Researcher: How does a small helical protein grip a site where greasy side chains and exposed backbone lie among arginines and lysines? The target is IscU (nifU), a NifU family protein of the SUF iron-sulfur assembly system, and the binder has 73 residues.

Target: MSSDIYREIILDHYKNPRNYGKLEKPDLTSRDSNPLCGDVIEIQMVLDGNKIGAIKFNGEGCAISRAATSMLVEYIEGKPLDEVKEIDKGVILEMLGVGEVGPSRIKCALLGLKVLKMATYAHLGSKLSEEELREY

Starting binder: SPFLQELLDFYRSLSPEIQKAMREFIRRRKRENPDALYIEIIFDFLDEYGLEYNDLVILSMPEKELEEFVRQI

Predicted complex (target, then binder):
């Protein structure tokens, strides 16, 4: 396993999650859970025009789900909301610094992205594709 | 959870001597620092004893689940 550097980065984001908490007056809130591991993630956003003005997350979960979400919200803060559509599994795995993961672990890694996309697509009046839904 | 069972299977594959060492290591570290996270203690044990294991299994387990692992061993 070539995971030692990535293990320490994941543990840092687990212990010190970025943008963790709740927003006082969010424009968007979305929450979901992963039944396999029992993780729960909530993401809240305040929009600034077409951009994400503020974003926070909270929840309960394993190190992978929290670290992935921490990296994701740090990355997307201040960016156009439409950019969320371009984020996929590969981007999340690259952020975590892990290679391929098994089907059960990928759902832990993708829960935050799923929650972010659900909020984004609902606001934009769009729907996730059937193919993308199967990945989550 | 499937991750808990995977970690228990790994533990049960270890020699009785290493199993005992793991239990004693975890209890000592938690006694020394009750705020220490089980995820850190378990990785420290694996590293110190030179045991290779799939980090992603452990990283996929919340502290409650790691606590349950410790209770079962």
């Amino acid at each position: 396993m070539s995971s030692d550097i990535y293990r320490e980065i994941i543990l840092d984001h687990y212990k010190n999650p970025r943008n963790y908490g709740k927003l006082e007056k969010p424009d968007l809130t979305s929450r979901d859970s992963n039944p396999l591991c029992g993780d729960v993630i909530e993401i809240q956003m305040v929009l600034d025009g077409n951009k994400i003005g503020a974003i926070k997350f909270n929840g309960e979960g394993c190190a992978i789900s929290r670290a992935a979400t921490s990296m994701l919200v740090e990355y997307i803060e201040g960016k156009p909301l439409d950019e969320v559509k371009e984020i996929d599994k590969g981007v999340i795995l690259e952020m975590l610094g892990v290679g391929e993961v098994g089907p059960s672990r990928i759902k832990c890694a993708l829960l935050g992205l799923k929650v972010l996309k659900m909020a984004t697509y609902a606001h934009l009046g769009s729907k996730l594709s059937e193919e993308e839904l199967r990945e989550y | 959870s499937p991750f808990l069972q995977e970690l228990l299977d790994f533990y049960r594959s270890l020699s009785p001597e290493i199993q005992k060492a793991m239990r004693e290591f975890i209890r000592r570290r938690k006694r020394e620092n009750p705020d220490a996270l089980y995820i850190e203690i378990i990785f420290d044990f694996l590293d110190e004893y030179g045991l290779e294991y799939n980090d992603l299994v452990i990283l996929s387990m919340p502290e409650k689940e790691l606590e349950e692992f410790v209770r079962q061993i």

Modeller: It has to cover the nonpolar surface while satisfying the polar groups. All structures here are modelled, and each gain, loss or tie in binding is computed rather than measured. At the start, the binder's Ile39 and Leu59 cover the target's Leu11, and Leu59 also hydrogen-bonds, backbone to backbone, with the target's Ala63 and Ile64. The binder's Glu6 pairs with the target's Arg105, Glu40 with Lys15, and Asp47 and Asp55 with Arg7.

Researcher: Taking that as the template, what does N54D do in the loop before helix 4?

Modeller: It is predicted to be harmless, with no real gain. Asn54 only grazes the target's Arg105, whereas Asp54 forms a salt bridge with it. An exposed ion pair may barely repay the water it displaces. The template keeps Asn54.

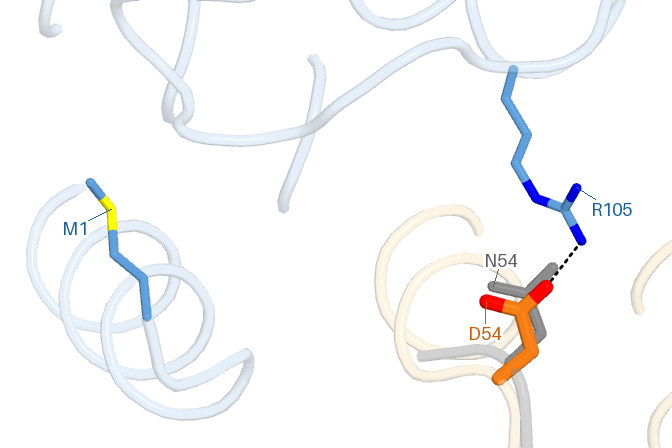
N54D near the target's Met1 and Arg105, with the old side chain gray, the new one orange and target residues blue. In every panel, a dashed line is a polar contact in that particular model; the text follows the consensus of the predictions, so the two can differ.

Researcher: What about F3Y in helix 1 with V57A/S60N in helix 4?

Modeller: This is expected to be a far weaker binder. In the template, Phe3 rests on the target's Ser104 and Arg105, while Val57 and Ser60 make only glancing contact. The mutant has no reliable pose, so its contacts cannot tell us which mutation is responsible.

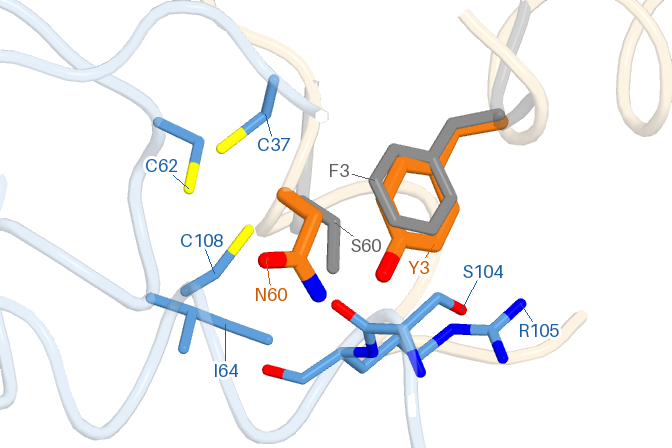
S60N and F3Y overlaid on the template's pose, near the target's Ile64, Ser104 and Arg105.

Researcher: And F3Y/D55E/S60N?

Modeller: The modelled interface improves, and this becomes the template. Tyr3 hydrogen-bonds to the backbone of the target's Ser104, which phenylalanine cannot do, and Asn60 reaches the backbone of Arg105. Glu55, in helix 4, gives up aspartate's bridge to the target's Arg7 but escapes the like charge of its Asp4. The credit is shared, though the comparison casts suspicion on V57A in the previous mutant.

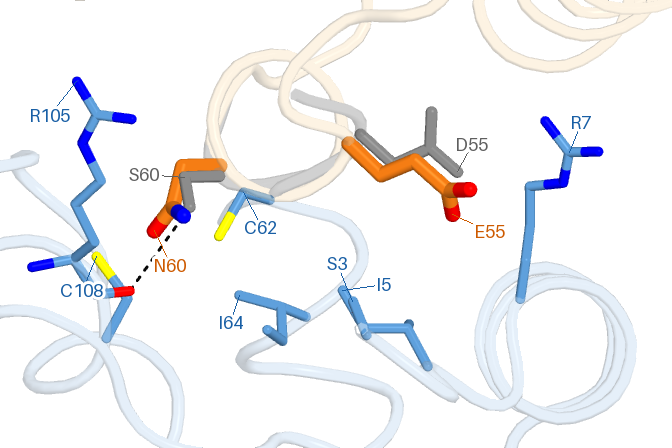
D55E and S60N with the target's Ile5, Arg7, Ile64 and Arg105.

Researcher: What happens with V57H alone?

Modeller: It is predicted to be very harmful, leaving no dependable pose. Val57 hardly meets the target's Arg105, so I infer that its compact, nonpolar side chain matters for the binder's own packing.

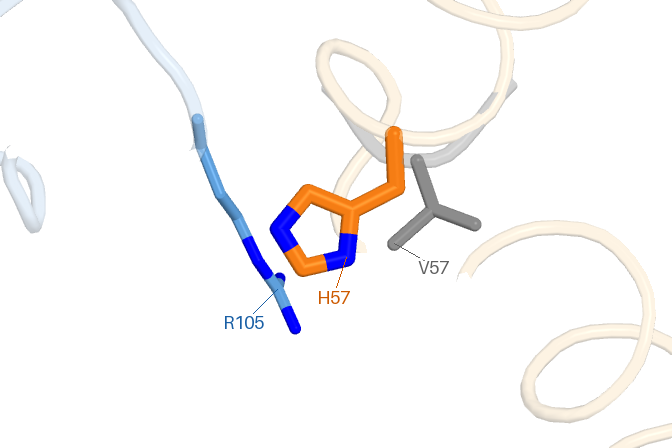
V57H overlaid on the template's pose, beside the target's Arg105.

Researcher: How does Y3K fare with I39M/F43M in helix 3?

Modeller: The modelled interface deteriorates sharply, and the pose becomes uncertain. The mutant gives up Tyr3's hydrogen bond, Ile39's branched shape against the target's Leu11, and Phe43's ring against Arg7. Flexible replacements may fit less snugly, and lysine could repel the target's Arg105, but these effects cannot be separated.

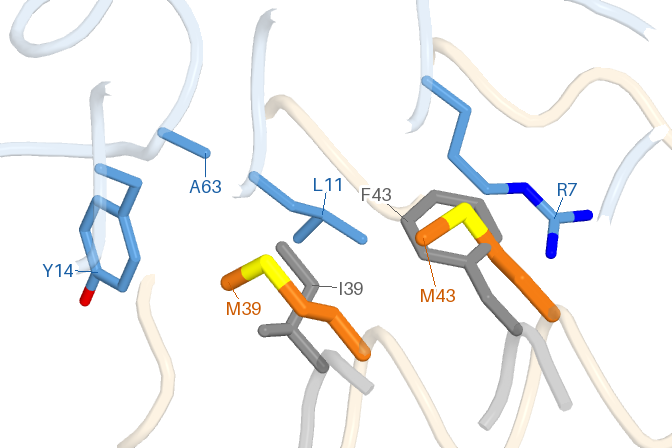
I39M and F43M with the target's Arg7, Leu11, Tyr14 and Ala63.

Researcher: What about E65R, in helix 5?

Modeller: That is predicted to be helpful, and Arg65 joins the template. Neither glutamate nor arginine makes lasting contact with the target, so the contacts do not explain the gain.

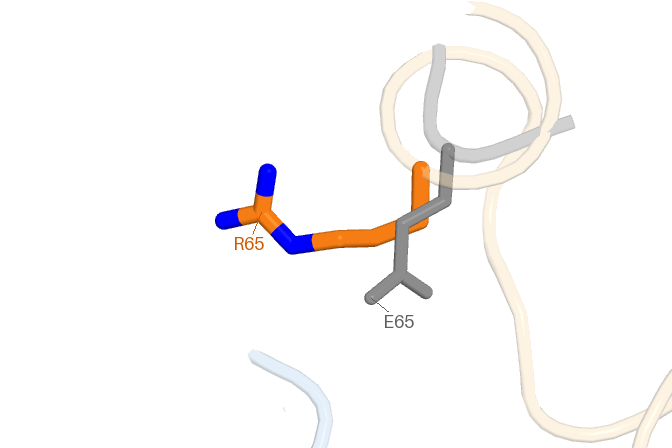
E65R, with no target residue near enough to draw.

Researcher: And removing a charge with E55Q?

Modeller: Predicted binding is essentially unchanged. In the current template Glu55 does bridge to the target's Arg7. Gln55 substitutes a hydrogen bond, while the binder's Ile39 gains contact with the target's Tyr14. A neutral polar partner seems adequate, but Glu55 stays.

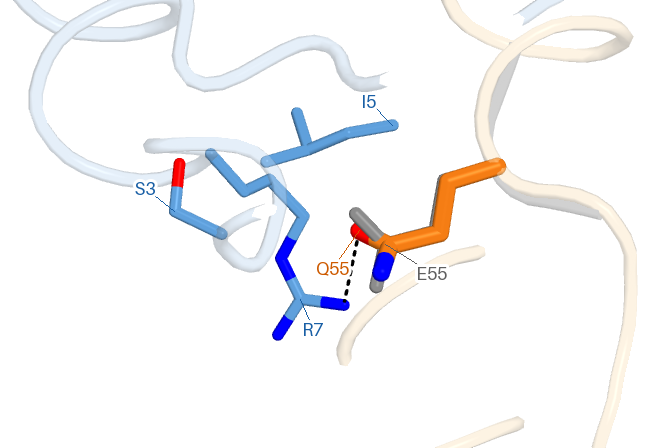
E55Q with the target's Ser3, Ile5 and Arg7.

Researcher: What does N54D/L59D/P62T do, in and around helix 4?

Modeller: It is expected to be a weaker binder. Asp54 bridges to the target's Arg105, and Thr62 touches Gly61 as well as the Cys62 that proline covered. Asp59 keeps the backbone hydrogen bonds but loses leucine's packing on the target's Ile10 and Ile64. A charge on that greasy patch is a plausible cause, although it is not isolated.

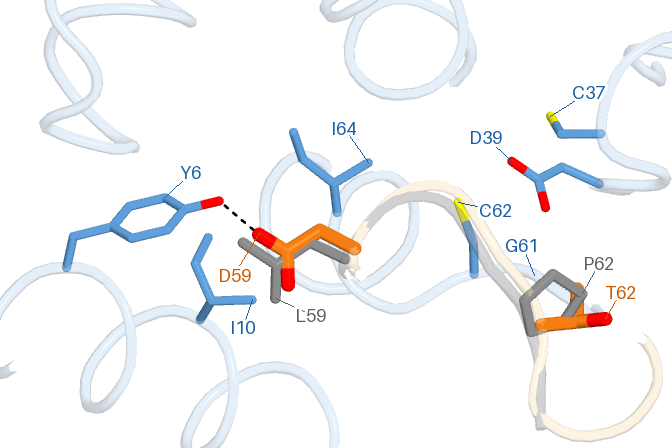
L59D and P62T with the target's Ile10, Gly61, Cys62 and Ile64.

Researcher: And L37V/D47P/E55I?

Modeller: The prediction is that it is severely harmful. The loop residue Leu37 lies on the target's Tyr14 and Lys15, whereas the shorter valine just brushes Tyr14. Asp47 and Glu55 both surrender their bridges to the target's Arg7, and proline may also distort helix 3.

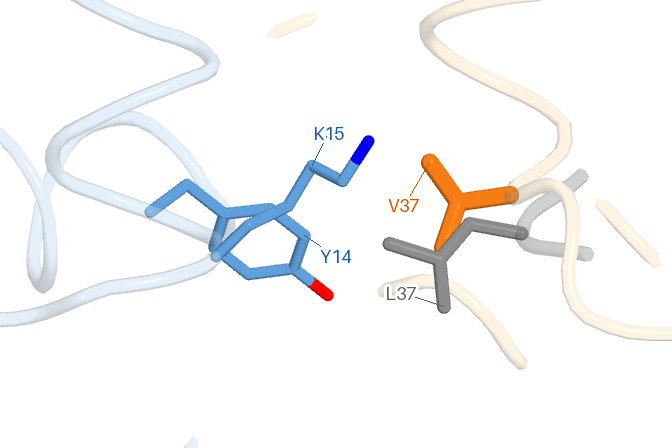
L37V with the target's Tyr14 and Lys15.

Researcher: What about P62S, in the loop after helix 4?

Modeller: A stronger binder is expected, so the template takes Ser62. Proline packs against the target's Cys62, while serine only skims Gly61 and Cys62. With less contact, the benefit may come from a small residue letting the loop relax.

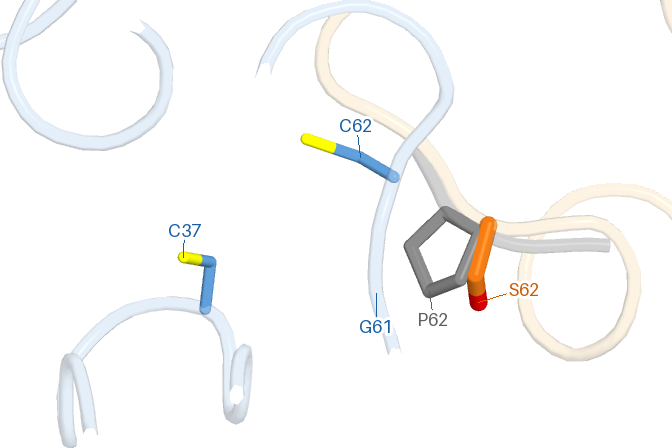
P62S with the target's Cys37, Gly61 and Cys62.

Researcher: And S62F at the same position?

Modeller: The modelled interface deteriorates. The ring spreads over the target's Gly38, Asp39, Glu60, Gly61 and Cys62, but the binder's Leu59 loses its packing on the target's Ile64. Bulk against this partly acidic surface seems to displace a better contact.

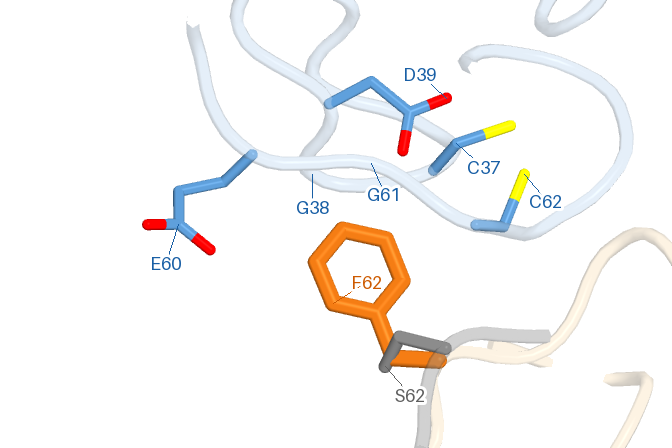
S62F with the target's Gly38, Asp39, Glu60, Gly61 and Cys62.

Researcher: What does N60V do?

Modeller: It is predicted to be strongly harmful. Valine packs on the target's Ile64, Arg105 and Cys108, but cannot make asparagine's hydrogen bond to the Arg105 backbone. The binder's Leu37 and Leu56 also slip off the target's Tyr14 and Ile5. Nonpolar contact appears a poor substitute for that bond.

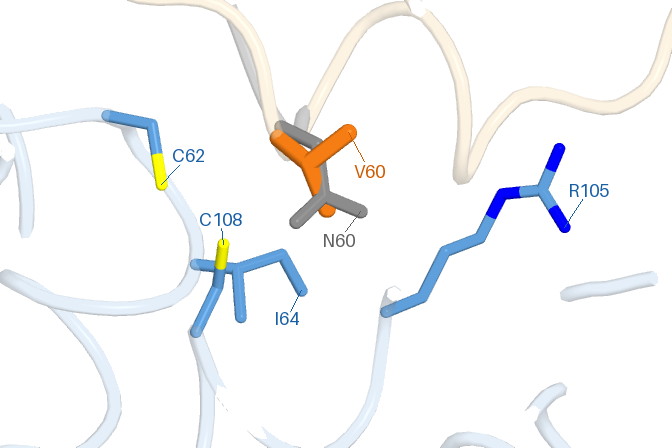
N60V with the target's Cys62, Ile64, Arg105 and Cys108.

Researcher: How about Y53I, in the loop before helix 4?

Modeller: Expect a weaker binder. Neither residue steadily touches the target, yet the binder's Leu56 loses the target's Ile5. Tyr53 may help position helix 4.

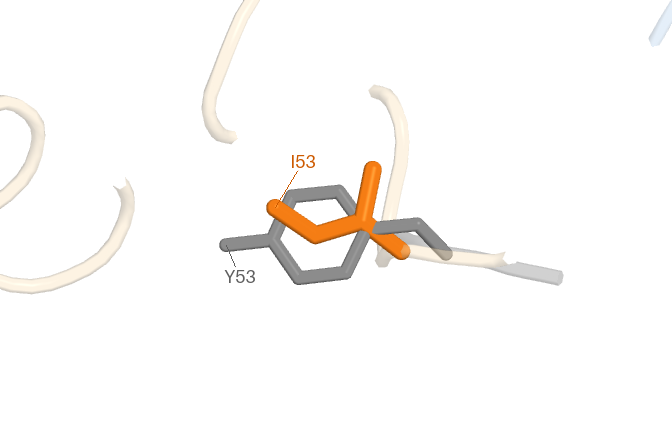
Y53I, with no target residue within drawing range.

Researcher: And L7F, in helix 1?

Modeller: The modelled interface neither improves nor deteriorates. Both side chains stay clear of the target, and the binder apparently accommodates either. Leu7 is retained.

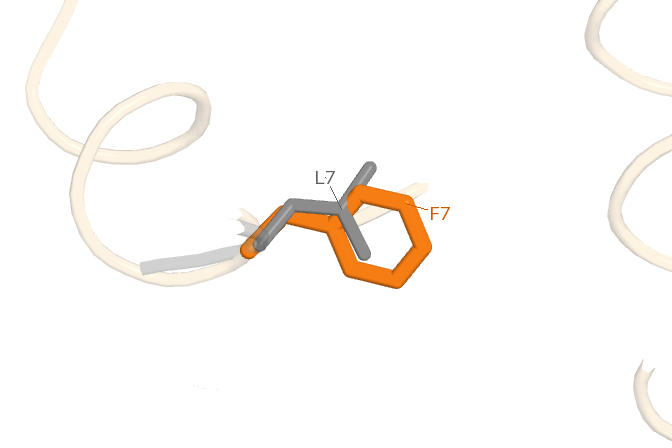
L7F, shown without target residues because none lies close.

Researcher: What about Y3L/I39V/F43V?

Modeller: A much weaker binder is expected. Leu3 loses the hydrogen bond to the target's Ser104 and scarcely reaches Arg105. The valines still touch the target's Leu11, Tyr14 and Arg7, but presumably cover less of them, and the binder's Glu40 stops packing on the target's Lys15. No single mutation can be blamed.

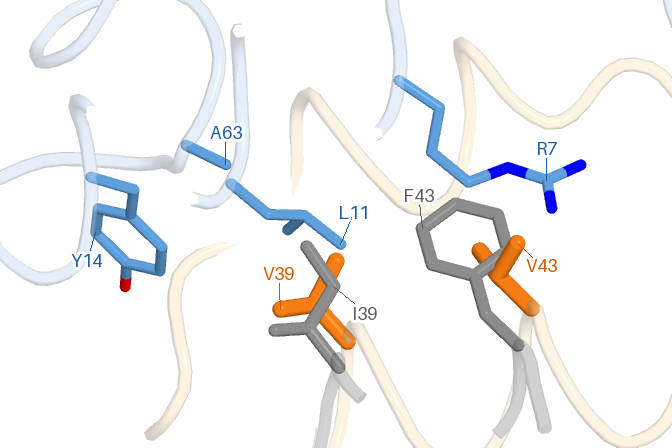
I39V and F43V with the target's Arg7, Leu11, Tyr14 and Ala63.

Researcher: And E63D, in helix 5?

Modeller: It is predicted to be harmful. Glu63 only brushes the target's Tyr14, while Asp63 hydrogen-bonds to it through the backbone, and the binder's Met61 gains a backbone bond with the target's Ala63. These additions do not explain the loss, though aspartate is generally less suited to helices.

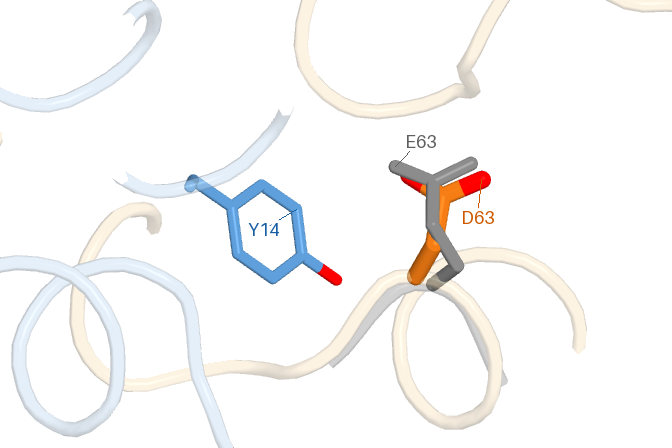
E63D beside the target's Tyr14.

Researcher: What does V57N do?

Modeller: The modelled interface deteriorates badly. Unlike valine, asparagine hydrogen-bonds to the target's Arg105, but the binder's Glu6 loses its bridge to that arginine. The binder's Tyr3 and Leu56 also lose their holds on the target's Ser104 and Ile5. One new bond seems to unsettle the surrounding arrangement.

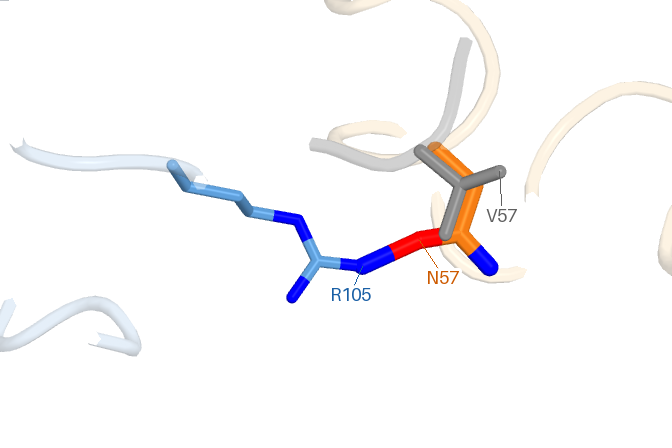
V57N beside the target's Arg105.

Researcher: How does E52R/N54E/N60S fare?

Modeller: It is expected to bind much more weakly. In the loop, Arg52 drops a faint contact with the target's Met1, and Glu54 gains a bridge to Arg105. Ser60 lacks asparagine's bond to the Arg105 backbone, and the binder's Leu56 and Leu59 lose the target's Ile5 and Ile64. This fits an important role for Asn60 without isolating it.

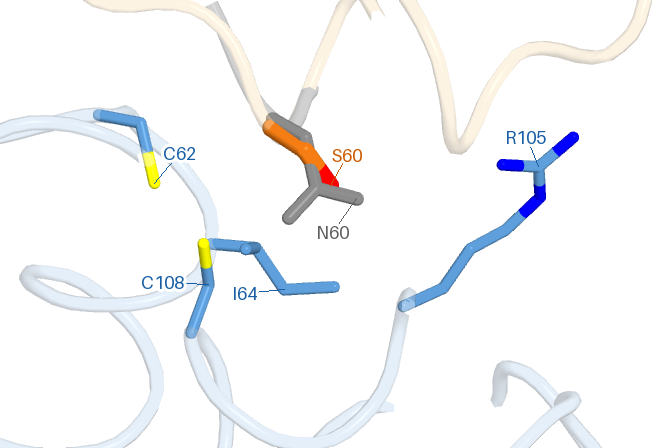
N60S with the target's Cys62, Ile64, Arg105 and Cys108.

Researcher: And V57K?

Modeller: This is predicted to be highly harmful. Lysine presses a positive charge against the target's Arg105, and the binder's Tyr3, Glu6 and Leu56 lose the same contacts as with V57N. Repulsion may contribute, but neutral replacements also fare badly, suggesting that valine's shape and nonpolar character are what count.

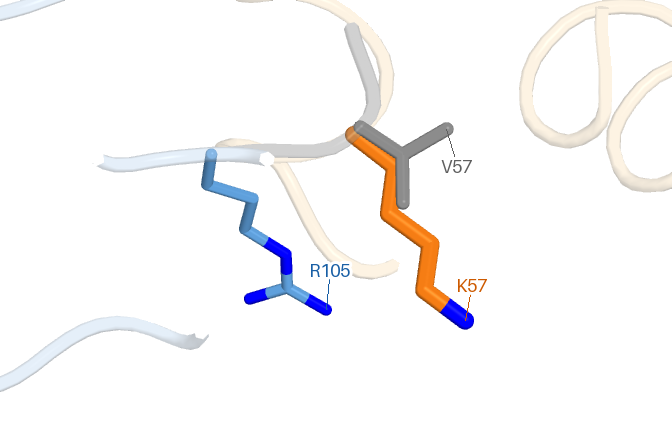
V57K beside the target's Arg105.

Researcher: Which design comes out best overall?

Modeller: The one carrying F3Y/D55E/S60N/P62S/E65R. It has a confidently modelled interface and is expected to be a far stronger binder than the starting design.

Final binder: SPYLQELLDFYRSLSPEIQKAMREFIRRRKRENPDALYIEIIFDFLDEYGLEYNELVILNMSEKRLEEFVRQI

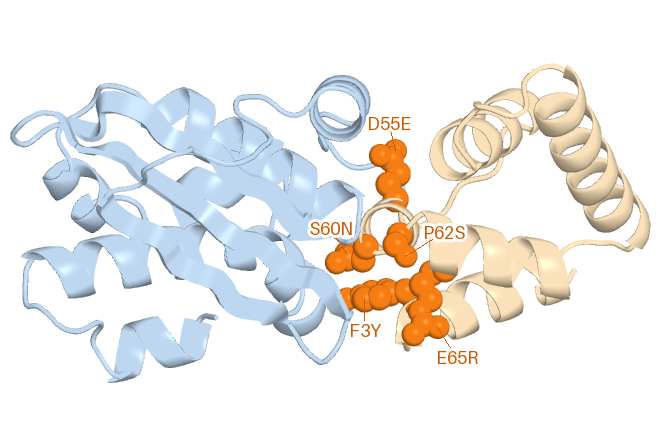
The final complex, with the target pale blue, the binder pale orange and side chains that differ from the start as orange spheres.

Researcher: So what does this target want from a binder?

Modeller: The predictions favor substantial nonpolar side chains bordered by well-placed polar ones. The binder's Leu37 and Ile39 cover the target's Leu11, Tyr14 and Lys15, Phe43 lies on Arg7, Leu56 on Ile5, Val98 and Val101, and Leu59 on Ile10 and Ile64. The target's backbone takes hydrogen bonds from the binder's Tyr3, Leu59 and Asn60, while its Arg105, Lys15 and Arg7 pair with the acidic Glu6, Glu40 and Asp47.

They also favor a small residue at binder position 62, glutamate or glutamine at 55, and keeping Tyr53, Val57, Glu63 and Arg65 despite their slight or absent contact. They argue against bulk at 62, trading Asn60 for a hydrophobe, and replacing Val57. Less certainly, since those mutations come in groups, they discourage shrinking the nonpolar side chains or putting a charge at 59. An added contact is not enough if it costs the ones already holding the modelled interface together.